# Minibinder replacements against a NUDIX hydrolase

The target is a NUDIX hydrolase.

Target sequence: MVRYKNPEPTADVIIETRDEEGRDAVYLIRRKNFPPGWALPGGFVDYGETVENAAVREAREETGLEVKLKYLLGVYSDPNRDPRGHRISCVYVAEVVGGSPGAADDAADLKKFALDSLPPDDEIAFDHSRILKDYLRARSSRR

Starting binder: GEFSRTGFTSDEDDEAKQKAYAIIRMAKEGASPGQIAAALAQLTPDQRYVAEYYLEAYLAARDDPDAIDPNDPDDRRRRQ

Computed backbone of the complex, before any changes:
Amino acid sequence: MVRYKNPEPTADVIIETRDEEGRDAVYLIRRKNFPPGWALPGGFVDYGETVENAAVREAREETGLEVKLKYLLGVYSDPNRDPRGHRISCVYVAEVVGGSPGAADDAADLKKFALDSLPPDDEIAFDHSRILKDYLRARSSRR
Amino acid sequence: GEFSRTGFTSDEDDEAKQKAYAIIRMAKEGASPGQIAAALAQLTPDQRYVAEYYLEAYLAARDDPDAIDPNDPDDRRRRQ
Repeated sequence: MVRYKNPEPTADVIIETRDEEGRDAVYLIRRKNFPPGWALPGGFVDYGETVENAAVREAREETGLEVKLKYLLGVYSDPNRDPRGHRISCVYVAEVVGGSPGAADDAADLKKFALDSLPPDDEIAFDHSRILKDYLRARSSRR
Repeated sequence: GEFSRTGFTSDEDDEAKQKAYAIIRMAKEGASPGQIAAALAQLTPDQRYVAEYYLEAYLAARDDPDAIDPNDPDDRRRRQ
């Protein structure tokens, strides 16, 4: 039986926080696998799972944080956004409601970045630099 | 070990990364060395520099028998 070749759904999460100086910040994870760089917490939507549940689960698994989703920022679907395969990401903005940072599934480091001090674009994996730019615009509109 | 090329604008970085990723996808799908070289030749010198950086990183990771990425279908297939 021939199977259709479909893109794989994923969820990524912009987890809002504050740094030690009280500046607005987000969590990024330093990747240990190809491609190198900083990335949003996230991963595959499991079979039978909603994208919203995948976002919350991936945040917990990769950061140790319990999050509450605030809104869907967007759907990112360029076929070449991920060098490992054709993947669609549903990206949520979330706030922390519990947990302790430090638990990581397949990431090397978890770090807060102030919004005015994000890593350079060439150090951010996938299309996540564009996603973060969209977030900054959406955040400015919501203020 | 981070790649940094601070001379690009944000849009230029995005474009260079997308072009590099397209070449990586060609390699994963079995493109020949000649096809890869031809694709690299279509890029500007700065874009080619970025693509070669990612291609080298990809080949090193592919050749590492201990590197397992649960979000890569090829790695998941090898684990099973």

All structures and binding outcomes here are computed predictions, not measurements.

## Round 1

Problem: In a binder loop, I68 grazes target N33, while N71 rests against target F44 and hydrogen-bonds through its backbone to target R87. Is combining I68R and N71R predicted to favour or disfavour binding?

Solution: Neither, so the starting design remains the baseline for comparison. R68 still only grazes the target, R71 trades its contacts for a salt bridge to target E62, and binder S10 stops packing against target K133. Gains and losses may cancel.

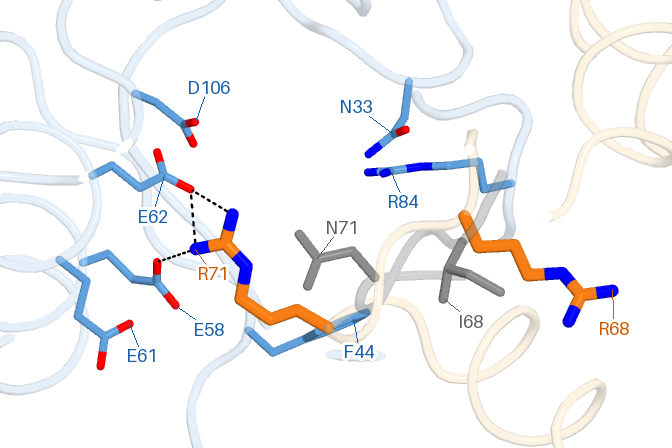
I68R and N71R near target N33, F44 and E62, with old side chains gray, new ones orange and target residues blue. In every panel, a dashed line is a polar contact in that particular model; the text counts only contacts that most of the models share.

## Round 2

Problem: Binder D14, in helix 1, hydrogen-bonds to target S129 and salt-bridges target K133, but lies near the like-charged target D121. Does predicted binding survive D14Y intact?

Solution: Yes, and it improves, so D14Y joins the baseline. Y14 hydrogen-bonds to target D78 and lies against target D127 and R130, while binder Q18 and Y54 gain contacts. Tyrosine probably relieves repulsion while offering a broad ring and a polar tip.

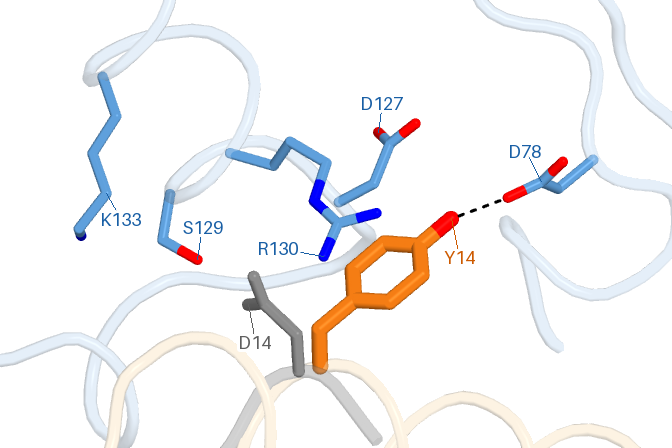
D14Y among target D78, D127, S129, R130 and K133.

## Round 3

Problem: Binder Y14 engages target D78, D127 and R130; binder loop residue P70 skims target N33 and F44. If we introduce Y14D and P70D, should we expect improvement?

Solution: No, expect a decline; the baseline stays. D14 bonds with target S129 and R130, and D70 with target R31 and N33. Although each forms a salt bridge, round 2 suggests that losing tyrosine is costly. The separate effect of P70D is unknown.

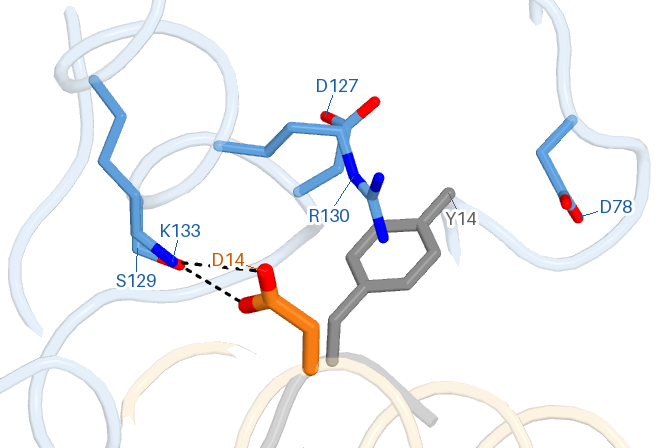
Y14D among target D78, D127, S129, R130 and K133.

## Round 4

Problem: Binder D13, in helix 1, sits against target D121, another acid. What is D13L likely to do to binding?

Solution: It is predicted to enhance binding and is carried forward. L13 nestles against target D121 and D122, although binder S10 and K17 rearrange their hydrogen bonds and lose some. Leucine plausibly supplies packing without charge repulsion.

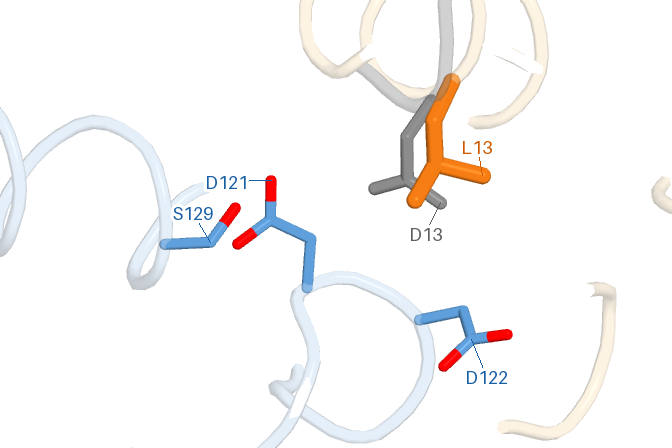
D13L beside target D121, D122 and S129.

## Round 5

Problem: Binder loop residue G7 has no lasting target contact. Binder Y21, in helix 1, covers target N80 through P83 and F126, hydrogen-bonding to the F126 backbone. What is the predicted binding outcome of G7Q with Y21A?

Solution: A reduction, so neither is kept. Q7 finds no steady partner, A21 reaches only target N80 and P83, and binder R25 loses its packing against that target loop. Removing the aromatic ring is the likelier cause, though neither replacement is tested alone.

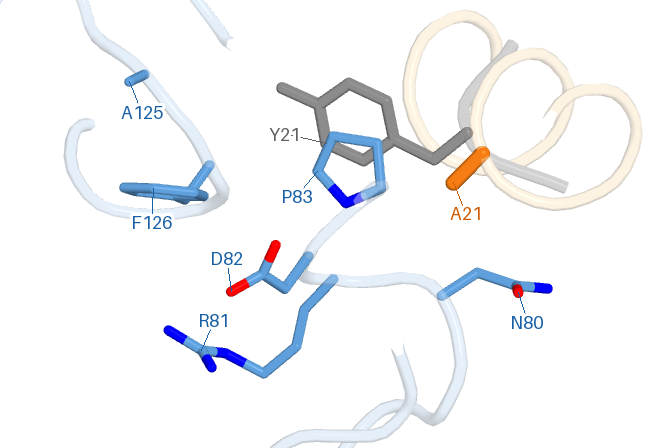
Y21A beside target N80 through P83, A125 and F126.

## Round 6

Problem: Binder loop residue D72 leans on target R84. If D72Q is made, does predicted binding suffer?

Solution: No, it holds steady, and the baseline is unchanged. Q72 has no stable contact and binder D69 loses its salt bridges, but binder D74 pairs with target R87. The loop seems able to swap partners.

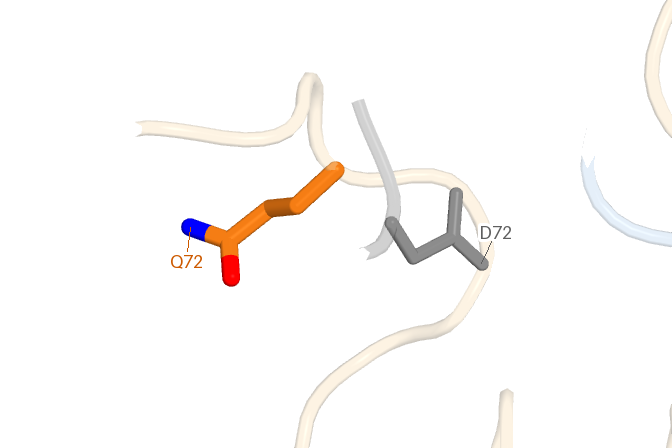
D72Q, with the old binder laid onto the new pose and no target residue close enough to draw.

## Round 7

Problem: Binder loop residue P73 brushes target E8 and R87. Comment on whether P73K is expected to favour or disfavour binding.

Solution: It is expected to do neither, and proline stays. K73 only skims target E58, while a few contacts elsewhere disappear. The added charge forms no salt bridge, which may explain the lack of gain.

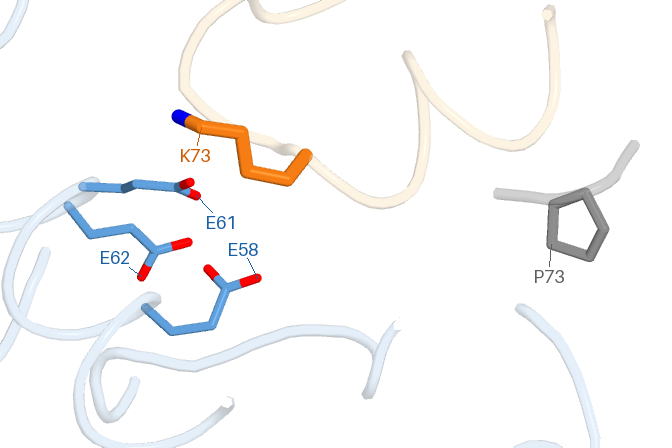
P73K near target E58, E61 and E62, with the old binder laid onto the new pose.

## Round 8

Problem: Binder N71 contacts target F44 and R87. Does modelled binding survive N71R alone intact?

Solution: Yes, intact but no better, so the baseline stands. R71 now salt-bridges target D106 and binder D74 pairs with target R87, while binder D69 loses its bridges to target R31 and R84. As in round 1, this looks like an even exchange.

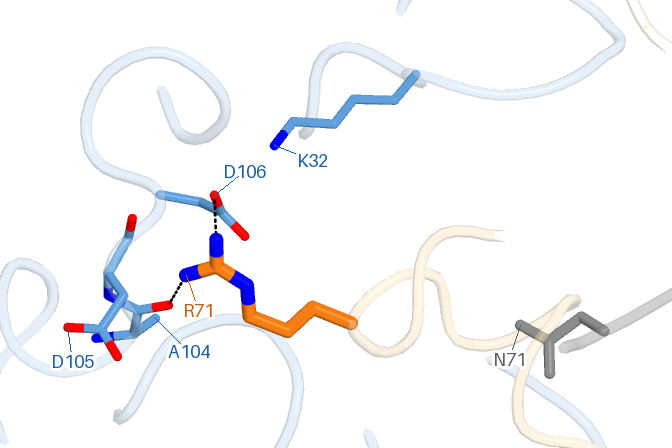
N71R near target K32, A104, D105 and D106, with the old binder laid onto the new pose.

## Round 9

Problem: Binder A61, in helix 3, just reaches target F34. Should we expect A61Y to improve the binder?

Solution: No, expect no meaningful change; alanine stays. The larger Y61 settles against target N33 and F34. The contacts do not explain why this extra packing brings no benefit.

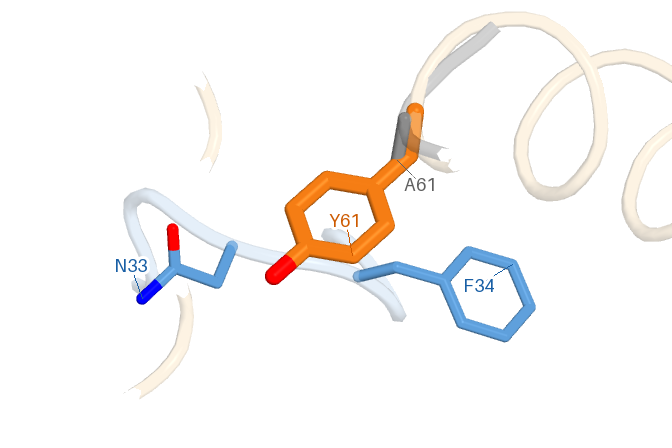
A61Y beside target N33 and F34.

## Round 10

Problem: Binder loop residue A67 lightly touches target N33. What is A67Y likely to do to predicted binding?

Solution: Likely nothing, and it is not kept. Y67 makes no lasting contact, and binder N71 comes away from target F44. Bulk presumably adds little without a surface to meet.

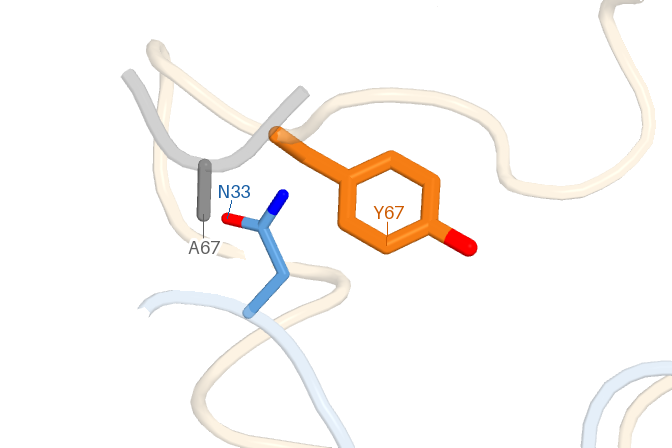
A67Y near target N33.

## Round 11

Problem: Binder D72 rests against target R84. What is the computed binding outcome of D72A?

Solution: No meaningful shift, so the baseline remains. The pose moves, leaving A72 without a steady partner. Binder D69 loses target R31 and N33, while binder I68 and D74 pick up contacts. Together with D72Q, this suggests the aspartate is dispensable.

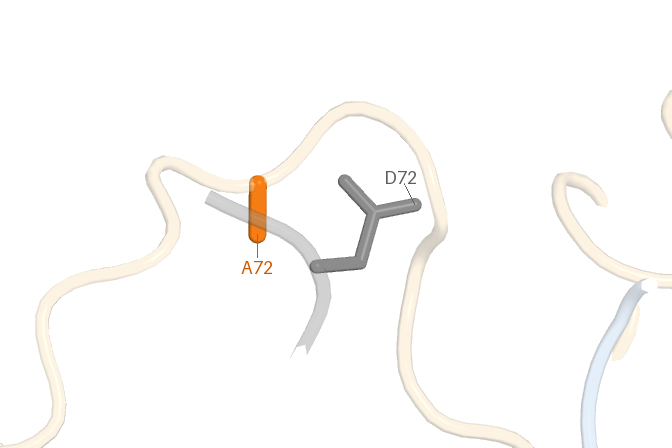
D72A, with the old binder laid onto the new pose and no target residue close enough to draw.

## Round 12

Problem: In the binder's loops, E2 hydrogen-bonds through its backbone to target D122, and P73 grazes target E8 and R87. If E2I and P73R are made, does predicted binding suffer?

Solution: No, it actually improves, and both enter the baseline. I2 keeps the backbone bond and adds packing against target D122, while R73 lies along target E8 and salt-bridges it. Removing an acid near an acidic patch could help, as could arginine forming a pair that lysine did not. Neither replacement can take sole credit.

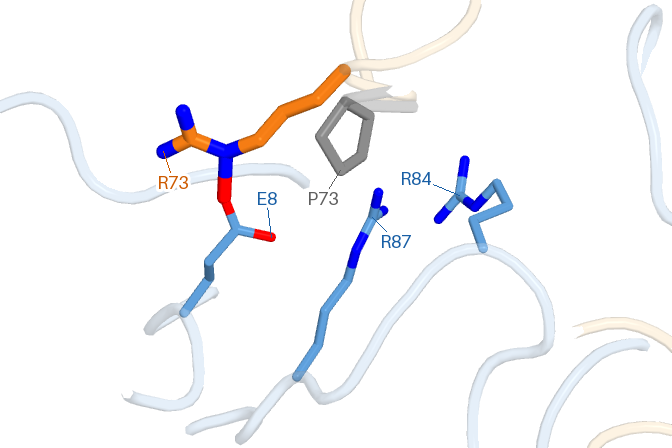
P73R near target E8, R84 and R87.

## Round 13

Problem: Binder I2 meets target D122 through packing and a backbone hydrogen bond. Is I2N predicted to favour or disfavour binding?

Solution: Neither, so isoleucine stays. N2 retains that bond and exchanges the packing for a hydrogen bond to the backbone of target D122. Either uncharged side chain appears to serve.

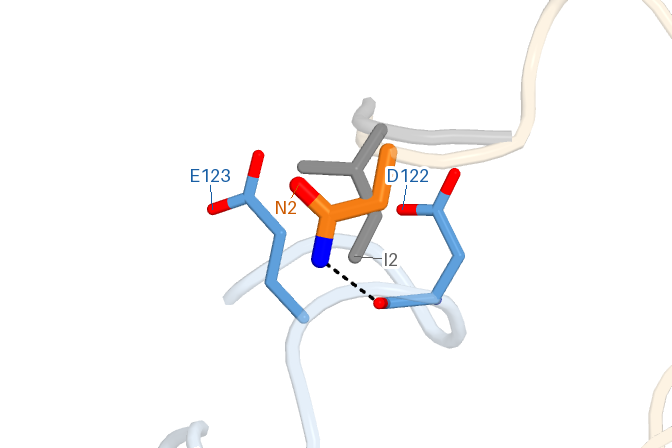
I2N beside target D122 and E123.

## Round 14

Problem: Binder I24, in helix 1, presses against target F34 and P83. Does predicted binding survive I24V intact?

Solution: Yes, intact, and the baseline is unchanged. V24 keeps both contacts, suggesting that a slightly smaller branched hydrophobic residue suffices against these rings.

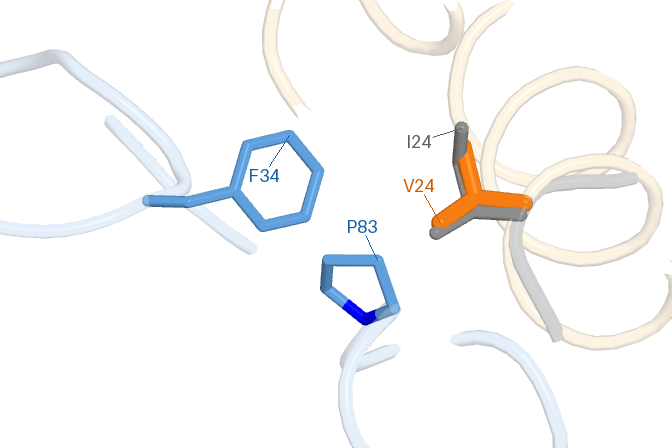
I24V beside target F34 and P83.

## Round 15

Problem: Binder L13 lies against target D121 and D122. If we introduce L13H, should we expect the binder to improve?

Solution: No, expect a decline; leucine stays. H13 scarcely reaches either residue, binder F3 loses its backbone bond to target D122, and binder Y53 and Y54 lose target P36 and P35. Since leucine outperforms both aspartate and histidine, nonpolar fit probably matters beyond simply removing negative charge.

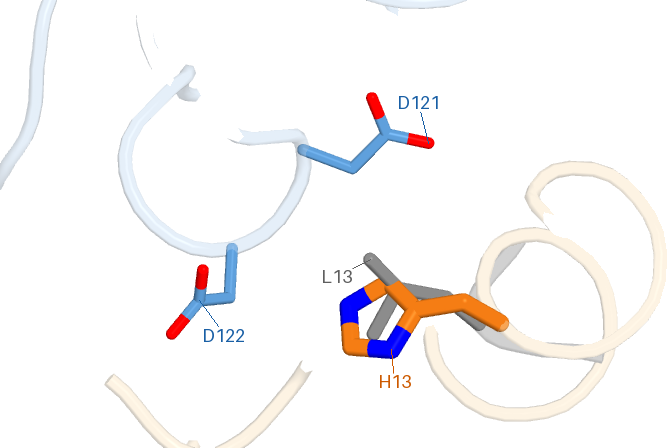
L13H beside target D121 and D122.

## Round 16

Problem: Binder loop residue I68 now hydrogen-bonds through its backbone to target N33. What is I68M likely to do to modelled binding?

Solution: Likely nothing, and the baseline stands. M68 makes the same bond, which presumably depends little on the side chain.

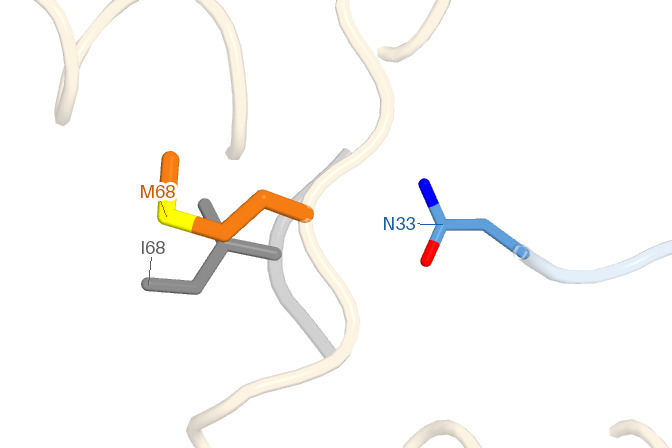
I68M beside target N33.

## What this target wants from a binder

The best design is the round 12 baseline, carrying E2I, D13L, D14Y and P73R. It is predicted to bind far better than the start, with a confidently modelled interface.

Final binder: GIFSRTGFTSDELYEAKQKAYAIIRMAKEGASPGQIAAALAQLTPDQRYVAEYYLEAYLAARDDPDAIDPNDRDDRRRRQ

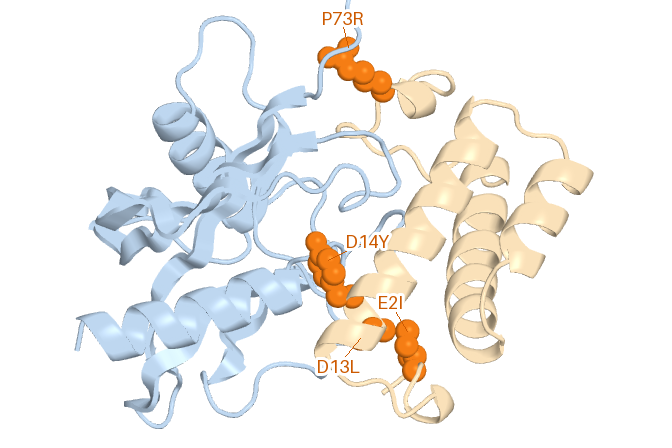
The final complex, with the target pale blue, the binder pale orange and side chains that differ from the start as orange spheres.

The predictions favour an interface carried by binder helix 1. They prefer leucine at 13 against target D121 and D122, and tyrosine at 14 reaching target D78, D127 and R130. They also support keeping the large aromatic at 21 against target N80 through P83 and F126, though that evidence comes from a paired replacement. At binder position 24, either isoleucine or valine suits target F34 and P83.

In the binder's loops, the predictions favour an uncharged residue at 2 together with arginine at 73, facing target D122 and E8 respectively. Binder positions 61, 67, 68, 71 and 72 tolerate the replacements tried without gaining from them.

The models argue against acids at binder positions 13 and 14, histidine at 13 and, probably, a small residue at 21. They give little reason to add bulk or salt bridges that merely displace existing contacts.